# Mutating an antibody Fv against dodecin

An arginine on a loop of the flavin-binding protein dodecin presented a long, positively charged side chain to the starting antibody Fv. All structures and binding effects here were computed, and none was observed in an experiment.

Target sequence: MSDHVYKQIELTGSSTQSIQHAIENAIEKASRTLRNLHWFEVTDTRGHIESGKVIHWQVSLKVGLRIED

Starting Fv: VH: EVQLVESGGGLVQPKGSLKLSCATSGFTFSKYDMHWVRQAPGKDLEWVARIDSKKYKYATYYAASVKDRITISRDDSQSMLYLEMNSLRSEDTAMYYCVRDKDSESIVLPAFWGQGTTLTVSS VL: EIQMTQTTSSLSASLGDRVTISCRASQDVNDILNWYQQQPDGAVKLLIYYASKLQSGVPSRFSGSGSGTDYSLTITNLEQEDIATYFCQQSFEAPLTFGGGTKLEIK

A model of the two together, with the target as the first chain:
């Protein structure tokens, strides 16, 4: 049982706190309906700047969903 | 053969209570998430609630429209699914379907449906 | 929550025809999109999951396609038993949501 096939999906997470929180928010929300999330890859990181401060983070992810045999 | 048979529907008064049942057979009940989905006359299908399998510790999830008035529960020893509804309103009038999740694919997926039972909330 | 739209509410076709039923999501659902058949008596059956995978026991004349926000169900060689209402449904994000349905009638 060492060979697995994954469906890749794309998520964008956001957070006012950090990149880590943005990733965790996306995974937590997706896990409510997608049970076999196994890996992720960050594909893009963006921030919104207002009055010289970063106020918002957005992180785009590819996420692997393990297909059951 | 997977079988899902809903019962307990009928005519009830507003603000009343009702408990729907679903008898299941033909599969190992404790291994599957279960759903209730409803359809009001002439309206769209609406997901109502989900209860996870034993593996996922029977976690429960509710649509915002019914939260705090509805309780989903299960009895794995009897292979029964339940939906307890309180403070019934006219918008709760619908056909209610017991639905087994697919659980063989990595997503939450209402896959096998019963024939439904009708709840009518009269004035 | 993600809204699913089926702009065609009813559709008429002849036996043997090919029909395509459309479904649009209010945001990208990443192919986590399912199709259901509801018979006139209310019975509901899963046809397609993951946008394009055929459920066991469903005839191969049913197929699904699309990506992102736009998805389609195609039925070829229409048969009398295909008289039904067809719903799309997304499982990408809670709460699970359904389209309004497309009623198929055979002339």

Numbering runs sequentially along each chain. H: marks the heavy chain, L: the light chain, and target residues have no prefix.

The loop arginine, Arg35, formed salt bridges with H:Asp33 and H:Asp52. CDR-H3 ran along Thr33 to Asn36, where a target helix gave way to the loop. The light chain reached Lys29 on that helix, Thr33 and Leu34, and the strand bearing Lys7, Ile9 and Leu11. Each round mutated the best design so far, called the parent.

## Round 1: L:F92Y

The L:F92Y variant's predicted grip on the target was no tighter or looser than before. In CDR-L3, L:Phe92 had rested against Leu11 and Leu34, with its backbone hydrogen-bonded to Thr33. Tyrosine kept that bond and Leu34 but exchanged Leu11 for Ile9, while L:Tyr50 traded its Lys7 contact for a hydrogen bond to Asn36. Either ring seemed to suit this hydrophobic patch, and the parent stayed.

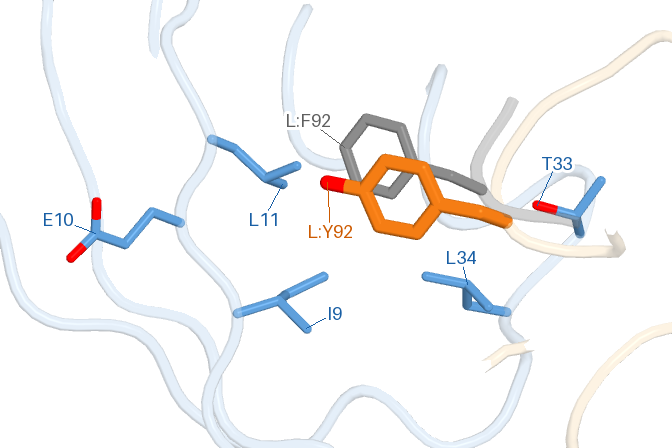
L:F92Y near Ile9, Leu11, Thr33 and Leu34, with the old side chain gray, the new one orange and target residues blue. Throughout, dashed lines are the polar contacts of just the one model drawn; the text follows the consensus of the predictions, so the two can differ.

## Round 2: H:S104D + H:I107L

The binder bearing H:S104D + H:I107L was predicted to engage the target less tightly than the parent. In CDR-H3, H:Ser104 had made no lasting contact, whereas H:Ile107 had leaned on Leu34. The variant could not be placed reliably, so neither the added charge nor the altered branching could be singled out. Both mutations were dropped.

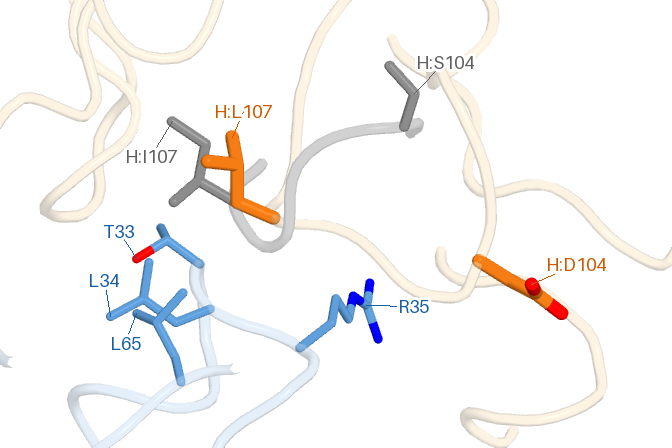
H:S104D + H:I107L with Thr33, Leu34, Arg35 and Leu65.

## Round 3: L:Y50E + L:F92Y

In the computational screen, L:Y50E + L:F92Y was predicted to weaken binding. The binding mode became uncertain, leaving no new contacts to interpret. Since L:F92Y alone had been neutral, suspicion fell on CDR-L2, where the L:Tyr50 ring had lain against Lys7. Glutamate matched the lysine's charge but perhaps could not replace that broad surface. The pair was discarded.

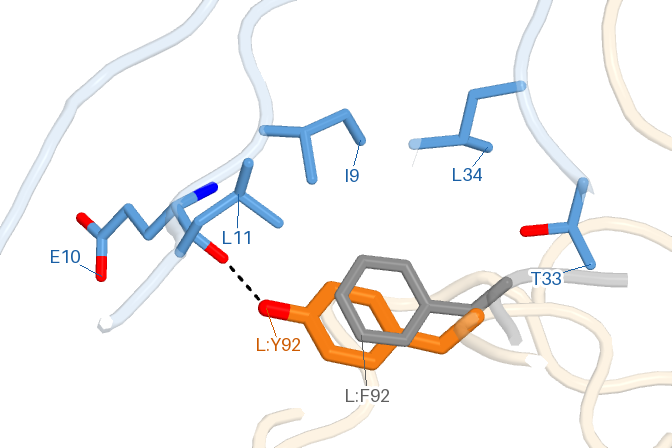
The L:F92Y mutation of this pair, with Ile9, Leu11, Thr33 and Leu34.

## Round 4: H:S106G

The H:S106G variant showed essentially unchanged predicted binding. Glycine gave up the serine's contact with Asn36 but preserved the hydrogen bond between this CDR-H3 backbone and that of Arg35. The serine side chain apparently contributed little. The parent was retained.

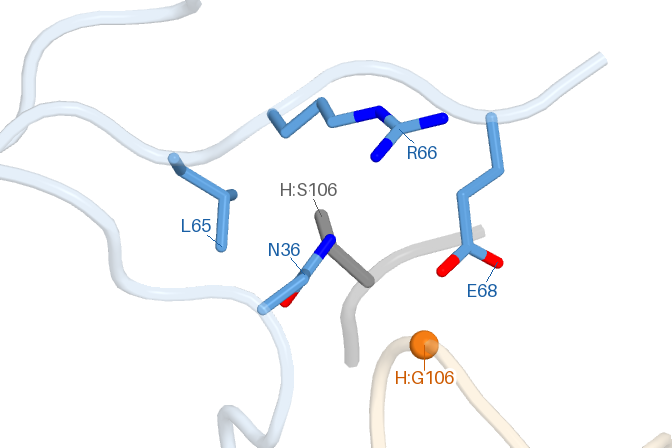
H:S106G with Asn36, Leu65, Arg66 and Glu68.

## Round 5: H:R50E

On this prediction, H:R50E would make binding stronger. H:Arg50 in CDR-H2 had hydrogen-bonded to the Arg32 backbone, but it also held a positive charge close to Arg35. Glutamate formed salt bridges with both arginines, plausibly turning repulsion into attraction.

Framework residue H:Tyr61 and L:Ala94 also settled against Arg32, and L:Tyr50 exchanged its Lys7 contact for a hydrogen bond to Asn36. This variant became the parent.

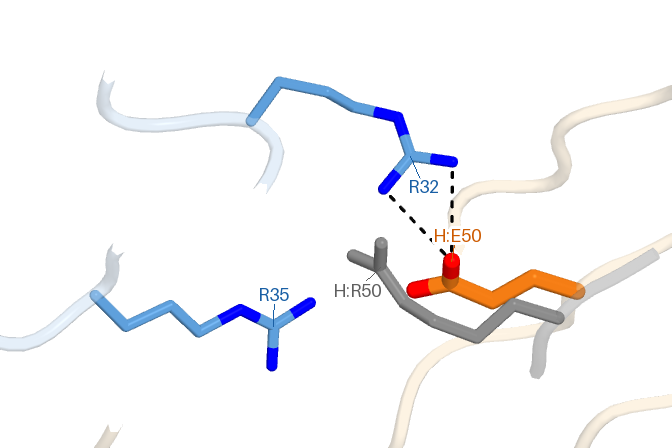
H:R50E with Arg32 and Arg35.

## Round 6: H:S106D

Compared with the parent, the binder carrying H:S106D showed a gain in predicted affinity. Serine had by now offered only its backbone bond to Arg35. Aspartate kept this and added a hydrogen bond to Asn36, whose amide is a natural partner for a carboxylate. That bond probably explained the gain, and the mutation was carried forward.

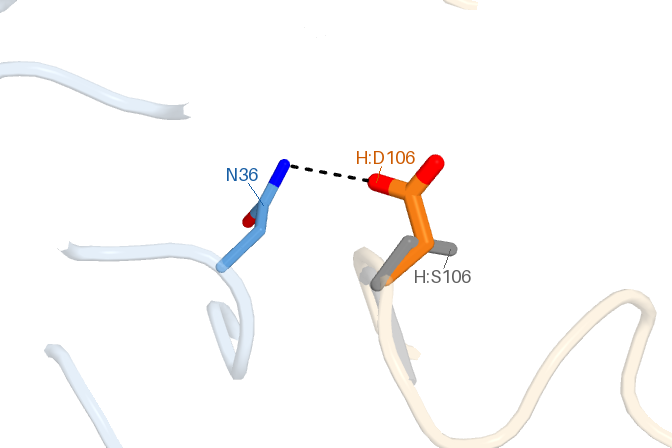
H:S106D with Asn36.

## Round 7: H:E50R

The H:E50R variant's modelled grip was looser than before. Restoring arginine recovered the bond to the Arg32 backbone but removed the salt bridges and again put like charge beside Arg35. H:Tyr61 and L:Ala94 also lost touch with Arg32. The reversal supported the electrostatic reading of round 5, and H:Glu50 stayed.

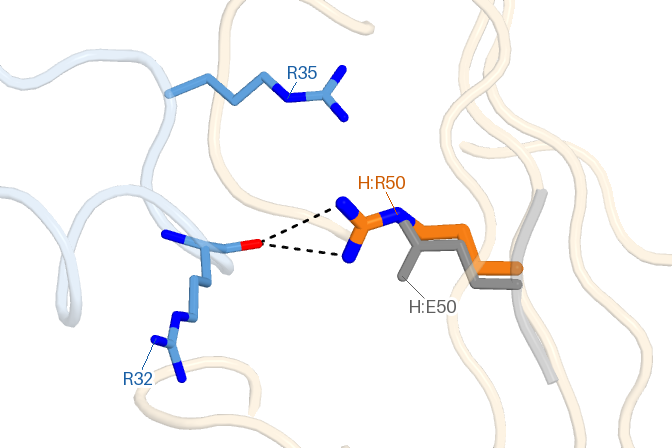
H:E50R with Arg32 and Arg35.

## Round 8: L:F92G

The binder bearing L:F92G was expected to hold the target less tightly than the parent. The backbone bond to Thr33 survived, but glycine left nothing to cover Leu11 and Leu34. Lost hydrophobic burial was the likely cost, possibly with added loop flexibility. The mutation was rejected.

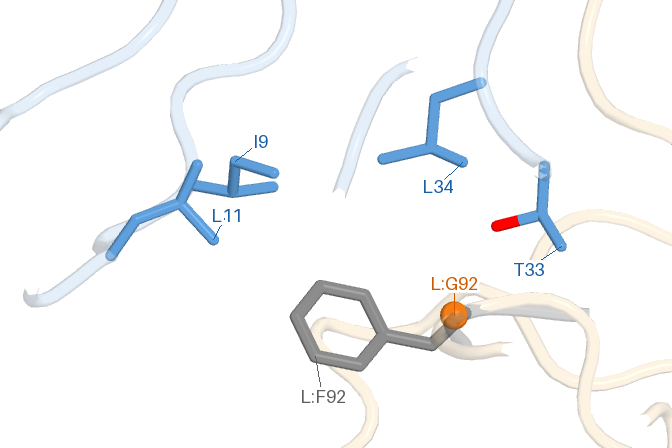
L:F92G with Ile9, Leu11, Thr33 and Leu34.

## Round 9: L:Y49N

L:Y49N was predicted to leave binding about the same. Neither tyrosine nor asparagine at this framework position made a persistent target contact. Elsewhere, L:Lys53 gained a hydrogen bond to the Glu68 backbone, and L:Asn30 lost its backbone bond to Lys7. The position appeared peripheral, and the parent stood.

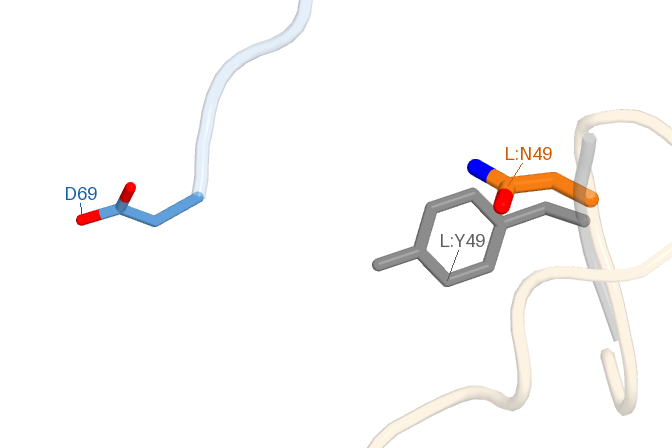
L:Y49N with Asp69.

## Round 10: H:E105K

The H:E105K variant showed much poorer predicted binding. Glutamate in CDR-H3 had only grazed Arg35 and Asn36, and lysine did likewise while also brushing Glu68. L:Tyr50 lost its hydrogen bond to Asn36, but the contacts hardly explained so large a drop. Reversing a charge near Arg35 may have mattered, since electrostatics act beyond direct contact. H:Glu105 was kept.

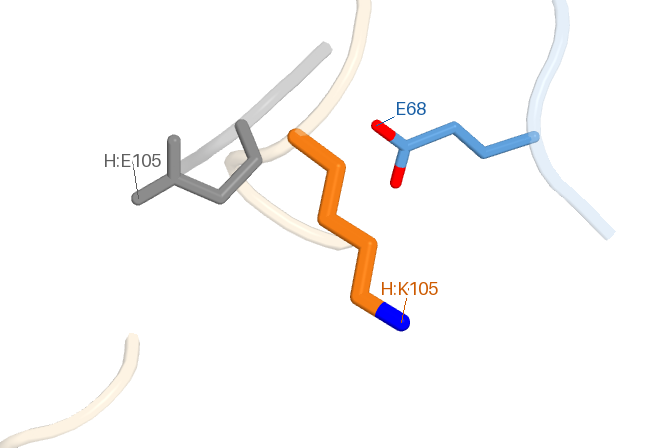
H:E105K with Glu68.

## Round 11: L:S91D

By this prediction, L:S91D would make binding far weaker. L:Ser91 in CDR-L3 had hydrogen-bonded to Thr33 through its backbone, and with aspartate no dependable arrangement of the complex emerged. A larger, charged side chain may have disturbed the loop that presented this bond. The parent was unchanged.

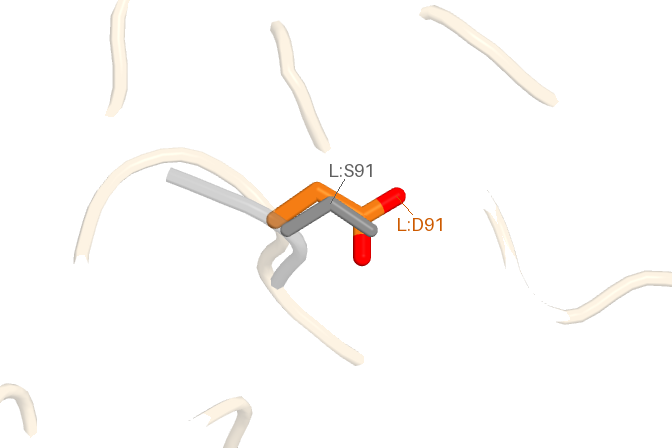
L:S91D, with no target residue near enough to be drawn.

## Round 12: L:F92S

Relative to the parent, the binder carrying L:F92S showed a loss of computed affinity. Like glycine, serine maintained the backbone bond to Thr33 and gave up Leu11 and Leu34. With tyrosine tolerated and both small residues penalized, the missing ring was a better explanation than glycine's flexibility. Phenylalanine remained.

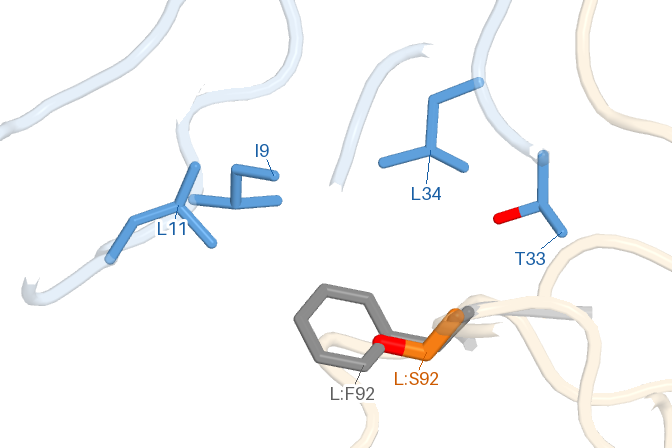
L:F92S with Ile9, Leu11, Thr33 and Leu34.

## Round 13: H:S104K + L:S91G

The predicted grip of the H:S104K + L:S91G variant was far looser than before. H:Ser104 had skimmed Arg35, whereas lysine found no stable contact. L:Gly91 lost the backbone bond to Thr33 and only brushed Thr33 and Leu34. The backbone bonds from H:Asp106 to Arg35 and from L:Asn30 to Lys7 also disappeared. Added positive charge, a looser CDR-L3 or both could have been responsible, and neither mutation was kept.

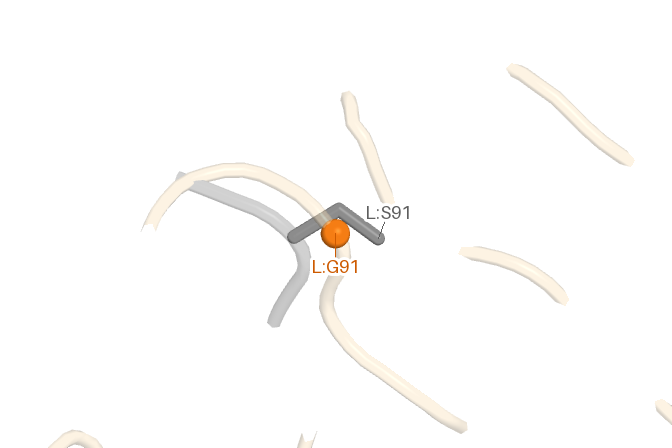
The L:S91G mutation of this pair, with no target residue within drawing range.

## Round 14: H:D106G

The binder bearing H:D106G was modelled as engaging the target less tightly than the parent. Glycine retained the backbone bond to Arg35, but both this position and L:Tyr50 lost their hydrogen bonds to Asn36. New contacts from L:Asn30 to the Glu10 backbone and from L:Tyr50 to Leu65 evidently did not compensate. Glycine had matched serine in round 4, so the advantage seemed to lie in the carboxylate. Aspartate stayed.

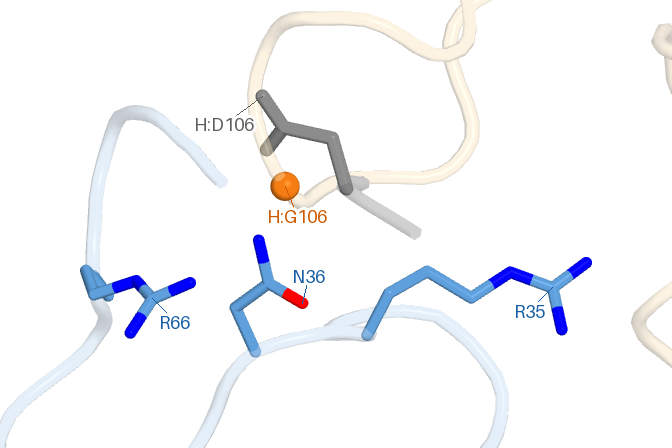
H:D106G with Arg35, Asn36 and Arg66.

## Round 15: H:D33I

In the screen, H:D33I was predicted to have little effect on binding. Isoleucine in CDR-H1 gave up the aspartate's salt bridge and scarcely reached Arg35. H:Glu50 lost its bridge to that arginine too, while H:Val108 moved against it. The new packing and the remaining acidic residues may have offset these losses. The mutation was not adopted.

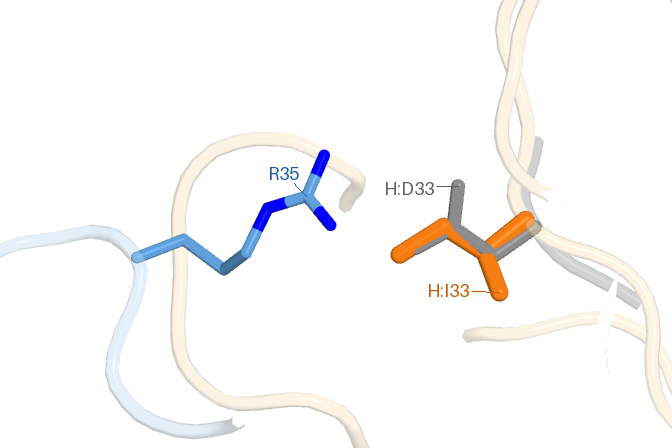
H:D33I with Arg35.

## Round 16: L:N30Q + L:E93Y

The L:N30Q + L:E93Y variant showed better predicted binding. In CDR-L1, glutamine preserved the asparagine's backbone bond to Lys7 and its contact with Ile9, and the longer side chain also hydrogen-bonded to the Glu10 backbone.

In CDR-L3, L:Glu93 had begun with a salt bridge to Lys29, but in this parent it only skirted Lys29 and Thr33. Tyrosine lay against Lys29 and Ala30, where a ring could cover nonpolar helix surface. Neither mutation was tested alone, so the credit belonged to the pair, and both entered the parent.

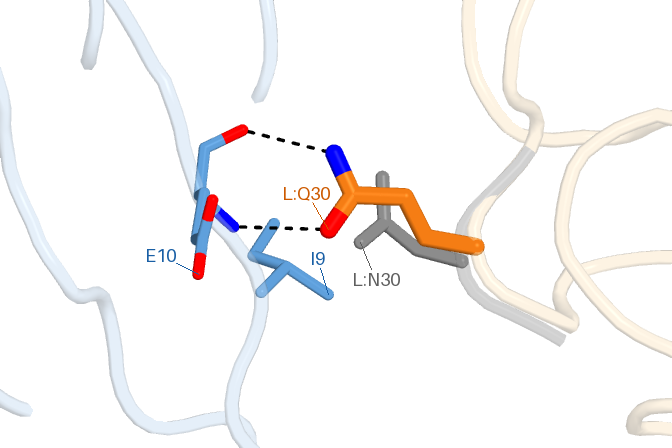
The L:N30Q mutation of this pair, with Ile9 and Glu10.

## Round 17: H:Y56H + L:D31E

On this calculation, H:Y56H + L:D31E would make binding no different. In CDR-L1, glutamate preserved the aspartate's salt bridge to Lys7. In CDR-H2, the smaller histidine made only glancing contact with Arg35, against which tyrosine had rested.

Arg35 lost its salt bridges to H:Glu50 and H:Asp52 but gained one to H:Asp101. It also bonded to the H:Asp103 backbone, and its backbone pairing with H:Asp106 gave way to a different hydrogen bond with that residue's main chain. These exchanges apparently balanced, and the parent was retained.

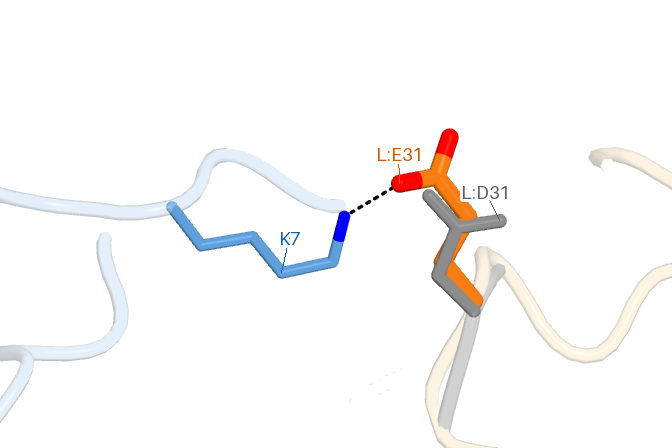
The L:D31E mutation of this pair, with Lys7.

## The final design

The best design came from round 16 and carried H:R50E + H:S106D + L:N30Q + L:E93Y. Its predicted binding was far better than that of the starting Fv, and its interface was modelled with confidence.

Final Fv: VH: EVQLVESGGGLVQPKGSLKLSCATSGFTFSKYDMHWVRQAPGKDLEWVAEIDSKKYKYATYYAASVKDRITISRDDSQSMLYLEMNSLRSEDTAMYYCVRDKDSEDIVLPAFWGQGTTLTVSS VL: EIQMTQTTSSLSASLGDRVTISCRASQDVQDILNWYQQQPDGAVKLLIYYASKLQSGVPSRFSGSGSGTDYSLTITNLEQEDIATYFCQQSFYAPLTFGGGTKLEIK

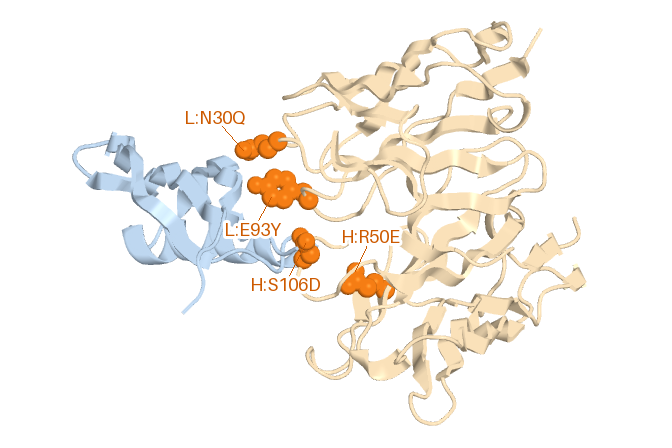
The final complex, with dodecin pale blue, the Fv pale orange and side chains that differ from the start as orange spheres.

## What dodecin wants from a binder

The predictions favored an acidic heavy-chain surface around Arg32 and Arg35. Glutamate at H:50 reached both, supported at Arg35 by H:Asp33 and H:Asp52, although individual bridges to Arg35 appeared dispensable. Aspartate at H:106 suited Asn36, and either acid at L:31 paired with Lys7.

They also favored an aromatic ring at L:92 over the patch around Leu34, which H:Ile107 and L:Ile32 helped cover. Backbone bonds from L:Ser91, L:Phe92 and H:Val108 held Thr33. At the edges, L:Gln30 and L:Tyr93 together improved the modelled fit to the strand and helix.

The predictions disfavored positive charge at H:50 or H:105 and small side chains at L:92 or H:106. Both variants that replaced L:Ser91 and those that replaced L:Tyr50 or H:Ile107 also lost predicted affinity, so these residues seemed best left alone, though only L:S91D was tested by itself.